# Minibinder mutations against a Methylobacillus lysozyme inhibitor domain

A tryptophan on a beta strand stands out at this site on the C-type lysozyme inhibitor domain-containing protein from Methylobacillus. Around it lie a phenylalanine, several charged side chains and a loop of mostly small residues. All structures and binding effects here are computed, not measured, and may be mistaken.

Target sequence: MKHVSLMLLCCLPLGACHSGSGPQARLYQCESGGVAQVAYTQDKAVLQYQENTHTLTQAISASGARYRNDALEWWSKGDEATLFTDDHGNAGDILDRCRHVPHH

Starting minibinder: SEEEEEIEELMPLLERALRHGMWDEAKDHIEKLTSYVRRKPGSPLAIRIAIFIPKVIIKYILQ

Predicted complex (target, then binder):
Amino acid sequence: MKHVSLMLLCCLPLGACHSGSGPQARLYQCESGGVAQVAYTQDKAVLQYQENTHTLTQAISASGARYRNDALEWWSKGDEATLFTDDHGNAGDILDRCRHVPHH
Amino acid sequence: SEEEEEIEELMPLLERALRHGMWDEAKDHIEKLTSYVRRKPGSPLAIRIAIFIPKVIIKYILQ
Repeated sequence: MKHVSLMLLCCLPLGACHSGSGPQARLYQCESGGVAQVAYTQDKAVLQYQENTHTLTQAISASGARYRNDALEWWSKGDEATLFTDDHGNAGDILDRCRHVPHH
Repeated sequence: SEEEEEIEELMPLLERALRHGMWDEAKDHIEKLTSYVRRKPGSPLAIRIAIFIPKVIIKYILQ
């Protein structure tokens, strides 16, 4: 019998059980390969992106919904959303492009 | 004024949309900005908008 050291590795499930901002958050699949979860309230968006949580405040936009703070901006329109850098209120550049994953 | 502050914020957003090729968003911003110019012709902000729009179009579209 050959040596078969097939240990059943308990490969640690990375990122196990840490859910996003709650059951009413919208899930987005992003071009970076990651996911974003966004909970929208009346004037805020709570964004979970790359294991960080960001609270963003609604801002003016010509279309869609725009939310920002001093570092980031989340702009959603329909099923699409774009994450931008924000430089202390100045419009920044694209960090990621994301699309809403429809409900099950 | 509150309206003027909101309209002024759209100007850098138009430039960003053009820089990133977000043409539908750029169109929406142009429509909002030109609507202001039609309502308030001759105002200092309307004059700035009328100069700004062709400048950014030339910069990012016409090359």

The binder's first helix runs from target Ile60 past Arg66 to Asp93, while its second faces target Ala62, Ser63, Trp75 and Lys77. Each candidate is made from the running best and compared with it. Residues belong to the binder unless marked as the target's.

## Lysine in place of Glu25

Lysine at position 25 is computed to be strongly unfavorable. The original glutamate, on helix 2, lies against target Trp75, but the candidate cannot be placed reliably. Repulsion from nearby target Lys77 is a possible cause. Glu25 stays.

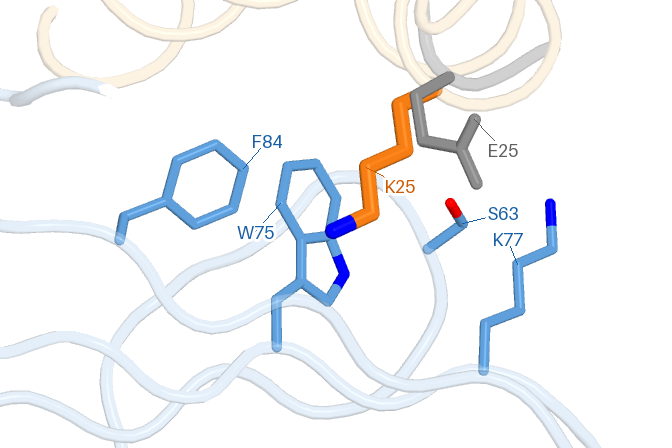
Lysine (orange) in place of Glu25 (gray), overlaid on the earlier pose, with target Ser63, Trp75, Lys77 and Phe84 in blue. These views use one predicted model apiece and draw its polar contacts as dashes; only those that persist from model to model count as bonds in the text.

## Serine in place of Met22

With serine here, predicted binding is greatly reduced. Met22 reaches from the loop between the first two helices to target Phe84. The candidate's position on the target is uncertain, but a short, polar serine probably cannot cover that aromatic ring as methionine does.

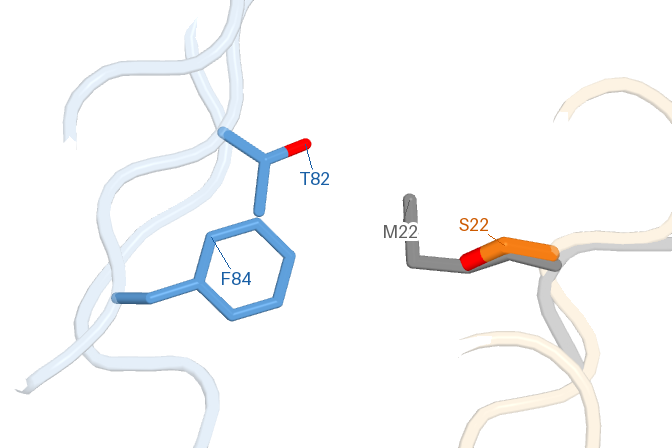
Serine in place of Met22, overlaid on the earlier pose, with target Thr82 and Phe84.

## Tryptophan in place of His29

The tryptophan candidate ranks lower and is dropped. His29, on helix 2, rests against target Ala62. The larger ring may crowd that loop, although there is no dependable model of the complex to confirm it.

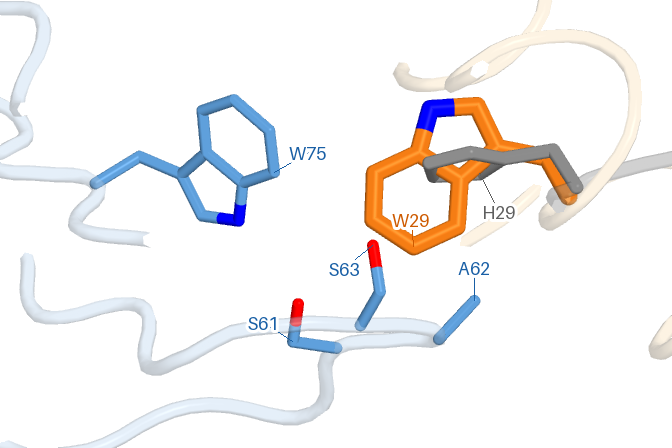
Tryptophan in place of His29, with target Ser61, Ala62, Ser63 and Trp75.

## Valine in place of Lys32

Valine is expected to help, and this candidate becomes the running best. Both side chains touch target Ala62 from helix 2, but His29 now also forms a hydrogen bond to that alanine's backbone. A compact, nonpolar residue may let the helix settle more snugly against the loop.

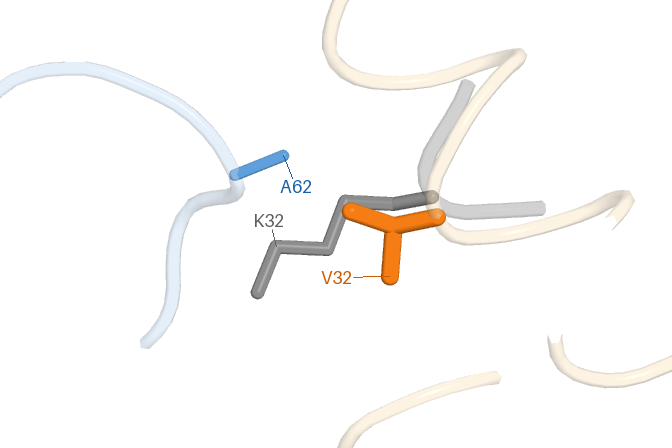
Valine in place of Lys32, beside target Ala62.

## Threonine in place of His29 and phenylalanine in place of Val32

This pair leaves predicted binding about unchanged and is not adopted. Thr29 loses the hydrogen bond and only grazes target Ala62, while Phe32 keeps valine's contact with it. The larger ring might offset the loss, but the effects cannot be separated.

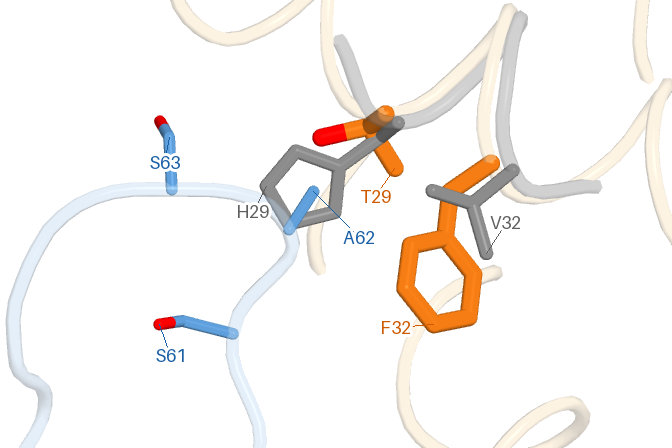
Threonine in place of His29 and phenylalanine in place of Val32, with target Ser61, Ala62 and Ser63.

## Glutamine in place of Glu6 and alanine in place of Arg16

Together these helix 1 mutations rank about level with the running best, which stands. Gln6 still touches target Ile60. Arg16 pairs with target Glu73 and contacts target Phe84 and Ala91, whereas alanine merely brushes Ala91. Glu9 and Arg19 also lose their salt bridges. New contacts, including Leu13 with target Trp75, may compensate, as may removing a positive charge near target Arg66.

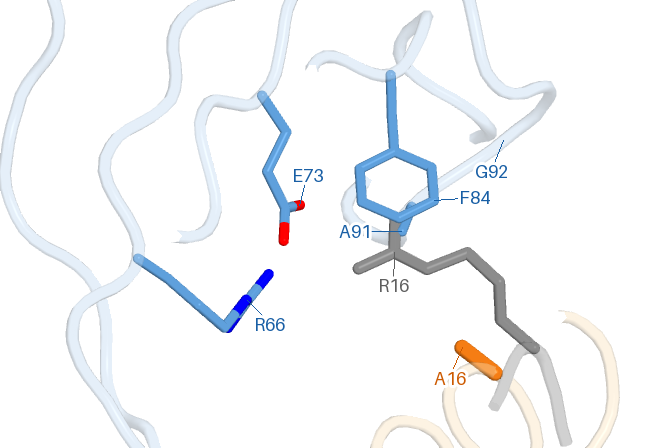
Alanine in place of Arg16, with target Arg66, Glu73, Phe84 and Ala91.

## Arginine in place of Glu9

The charge reversal is computed to be roughly neutral and is not kept. Arginine preserves this helix 1 position's contact with target Ile60 but gives up the salt bridge to target Arg66, suggesting that the bridge is dispensable.

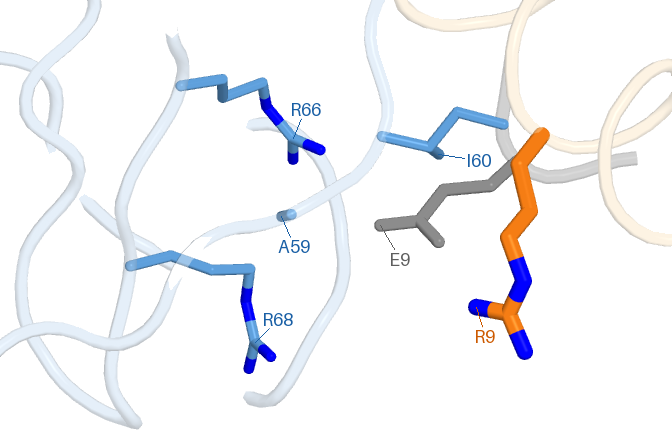
Arginine in place of Glu9, with target Ile60, Arg66 and Arg68.

## Tryptophans in place of Leu13 and Glu25

The two tryptophans are heavily disfavored by the calculation. Beforehand, Leu13 on helix 1 meets target Arg66, and Glu25 meets target Trp75. Afterward, no trustworthy arrangement emerges. The added bulk may not fit, and either mutation could be responsible.

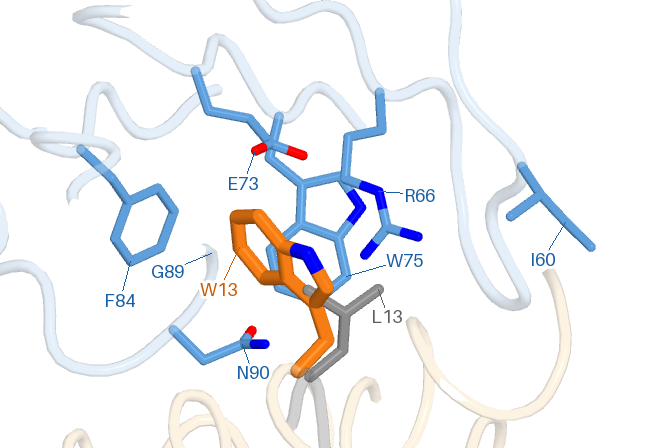
Tryptophan in place of Leu13, with target Ile60, Arg66, Glu73 and Trp75.

## Methionine in place of Ile7

Methionine at position 7 ranks higher and is carried forward. Neither side chain at this helix 1 position makes lasting contact with the target, so the interface does not explain the gain.

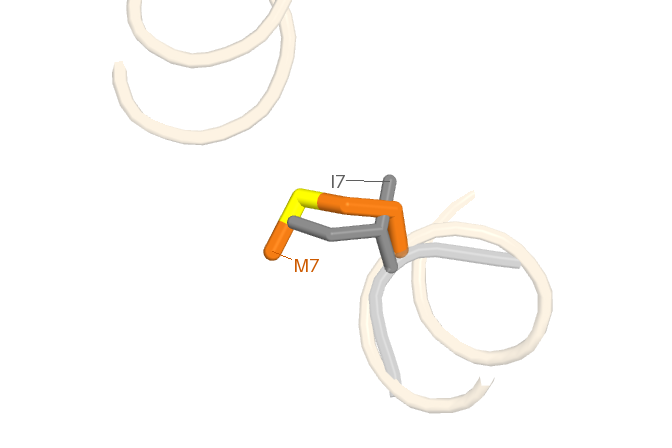
Methionine in place of Ile7, with no target residue near enough to draw.

## Lysine in place of Glu2 and valine in place of Ile61

Predicted binding is improved, and both mutations join the running best. Position 2 on helix 1 and position 61 on helix 3 have no consistent target contact before or after. Leu13 gains contact with target Trp75, hinting at an indirect effect that cannot be assigned to either mutation.

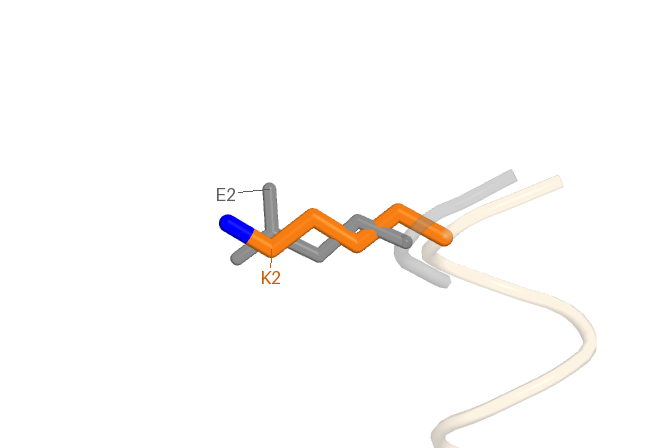
Lysine in place of Glu2, with no target residue within drawing range.

## Valine in place of Leu10 and serine in place of Asp24

This combination is expected to hurt and is set aside. Leu10, on helix 1, lies across target Ile60, Ser61 and Ala62, contacts that the shorter valine loses. On helix 2, Ser24 forms hydrogen bonds with target Lys77, which Asp24 hardly reaches. The lost packing plausibly outweighs the new bonds.

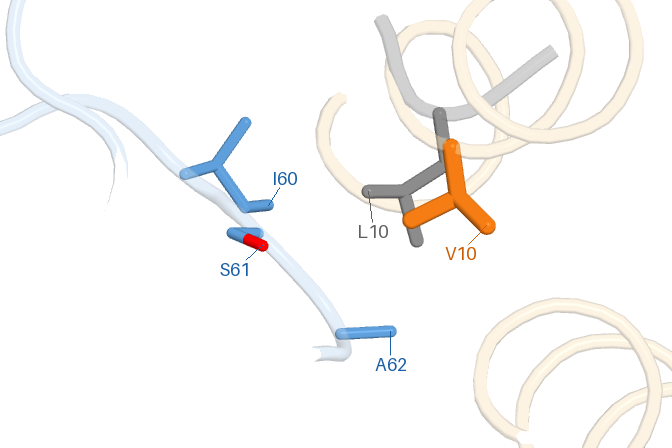
Valine in place of Leu10, with target Ile60, Ser61 and Ala62.

## Aspartate in place of Arg16

The aspartate candidate ranks far lower. Arginine stretches over target Trp75, Phe84 and Ala91 and forms a salt bridge with target Glu73. Aspartate retains only Ala91, adding a hydrogen bond to its backbone. Since alanine is tolerated in an earlier pair, lost reach may be only part of the cost, with a negative charge near target Glu73 adding to it.

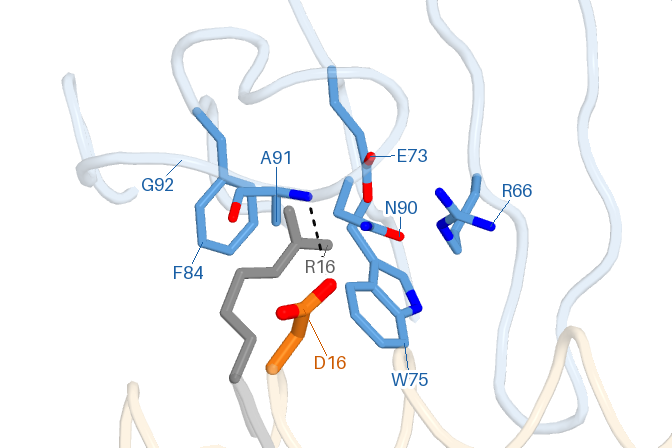
Aspartate in place of Arg16, with target Glu73, Trp75, Phe84 and Ala91.

## Isoleucine in place of Arg16 and glycine in place of Asp28

These mutations are computed to be highly unfavorable, and the candidate's placement is unresolved. They remove the side chains that form salt bridges with target Glu73 and Lys77, along with Asp28's hydrogen bond to target Ser63. Glycine may also loosen helix 2. Each mutation's share is unknown.

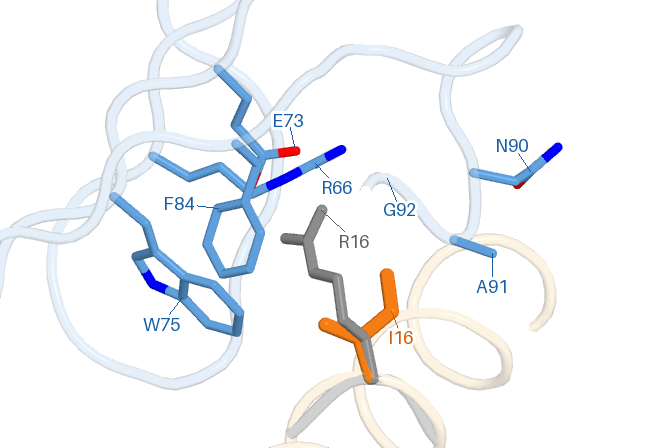
Isoleucine in place of Arg16, overlaid on the earlier pose, with target Glu73, Trp75 and Phe84.

## Glutamine in place of Glu6 and lysine in place of Val32

Predicted binding is reduced with this pair. The two positions still touch target Ile60 and Ala62, respectively, but Leu13 and Met22 lose target Trp75, and Leu10 loses target Ala62. Given valine's earlier advantage on its own, the returning lysine is the likelier cause.

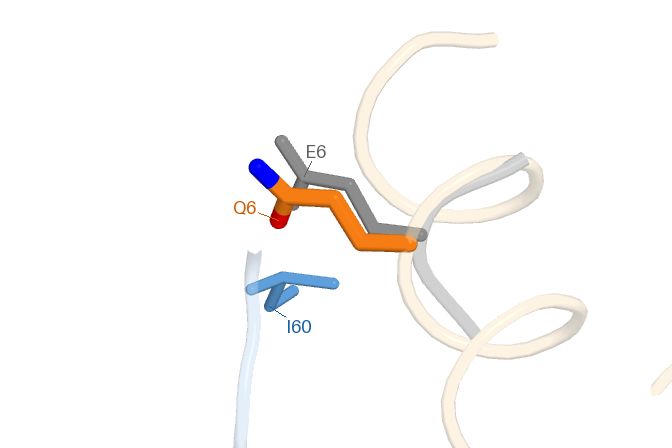
Glutamine in place of Glu6, beside target Ile60.

## Asparagine in place of Arg16 and tyrosine in place of His20

The calculation strongly disfavors this candidate. Of arginine's partners, Asn16 keeps only target Ala91. Tyr20, at the end of helix 1, adds target Phe84 to histidine's contact with target Ile94. The resemblance to aspartate suggests that short polar residues suit position 16 poorly, though tyrosine could contribute.

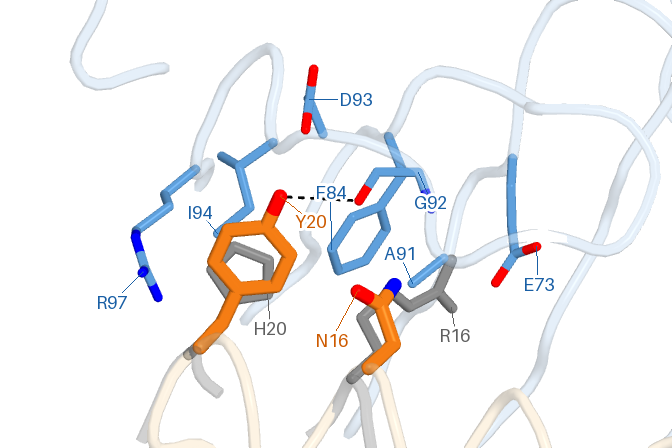
Asparagine in place of Arg16 and tyrosine in place of His20, with target Glu73, Phe84, Ala91 and Ile94.

## Leucine in place of Glu25

Leucine is expected to make little difference, so glutamate remains. It keeps the contacts with target Trp75 and Lys77 and loses target Ser63, while Asp24 gains a salt bridge to that lysine. Position 25 apparently needs no negative charge, even though a positive one fares badly.

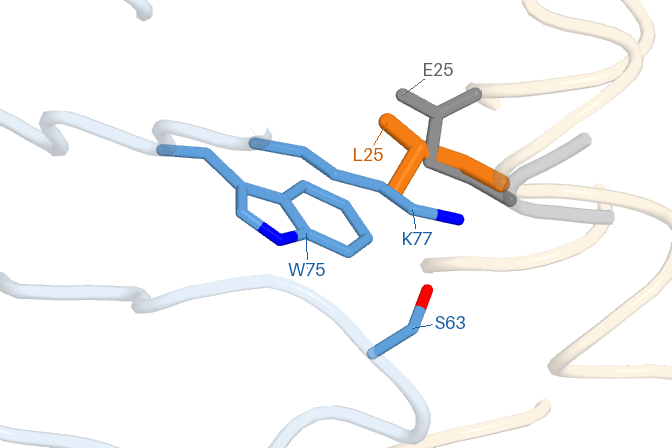
Leucine in place of Glu25, with target Ser63, Trp75 and Lys77.

## Isoleucines in place of Leu13 and Lys59

The two isoleucines are favored by the calculation and enter the running best. Ile13 keeps leucine's contacts with target Arg66 and Trp75 but loses target Ser61. Position 59, on helix 3, has no persistent target contact in either form. The contacts offer no clear explanation, and neither mutation is tested alone.

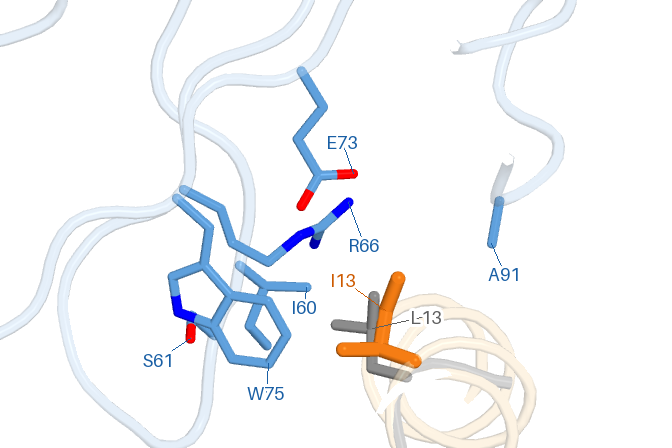
Isoleucine in place of Leu13, with target Ser61, Arg66 and Trp75.

## Tyrosine in place of Glu9

With tyrosine, predicted binding is sharply reduced. Its ring lies against target Ile60, Arg66 and Arg68, trading the Arg66 salt bridge for a hydrogen bond to Arg68. Meanwhile, the binder's Ile13 and Arg16 both lose target Trp75. Because arginine at position 9 gives up the same bridge without penalty, disturbed packing is the more plausible cause.

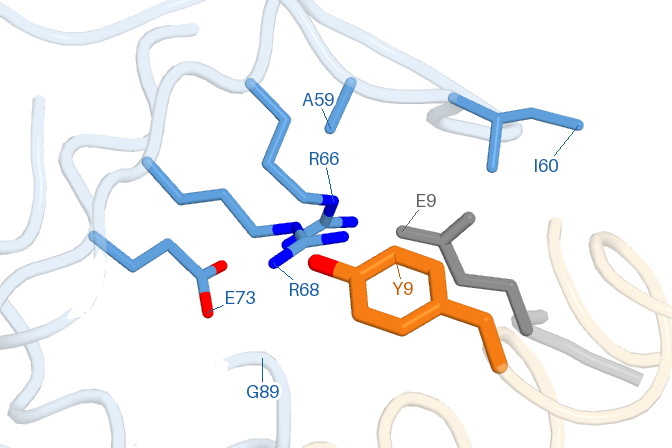
Tyrosine in place of Glu9, with target Ile60, Arg66 and Arg68.

## The overall best design

The best design is the candidate that introduces Ile13 and Ile59, and it also carries Lys2, Met7, Val32 and Val61. It ranks far higher than the start, and its interface is predicted with confidence.

Final sequence: SKEEEEMEELMPILERALRHGMWDEAKDHIEVLTSYVRRKPGSPLAIRIAIFIPKVIIIYVLQ

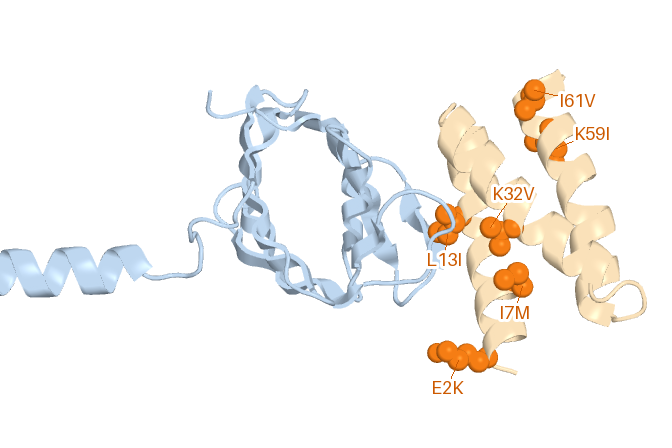
The final complex, with the target pale blue, the binder pale orange and side chains that differ from the start as orange spheres.

## What this target wants from a binder

The predictions favor medium-sized nonpolar side chains on the target's hydrophobic patches: Met22 over target Trp75 and Phe84, Ile13 against target Arg66 and Trp75, and Leu10 along target Ile60. Beside target Ala62, they prefer valine to lysine at position 32, with His29 bonding to the loop's backbone.

Among charged residues, the favored design keeps Arg16, which spans the aromatic patch and pairs with target Glu73, and Asp28, which pairs with target Lys77 but is never changed alone. The negative charges at positions 9 and 25 appear optional. Positions outside the interface can also improve predicted binding.

The calculations argue against serine at 22, lysine at 25, short polar residues at 16 and probably a shorter side chain at 10. They also disfavor tyrosine at 9, tryptophan at 29 and paired tryptophans at 13 and 25. Overall, they favor preserving the fit around target Trp75, Phe84 and Ala62 over adding bulk or extra hydrogen bonds at its expense.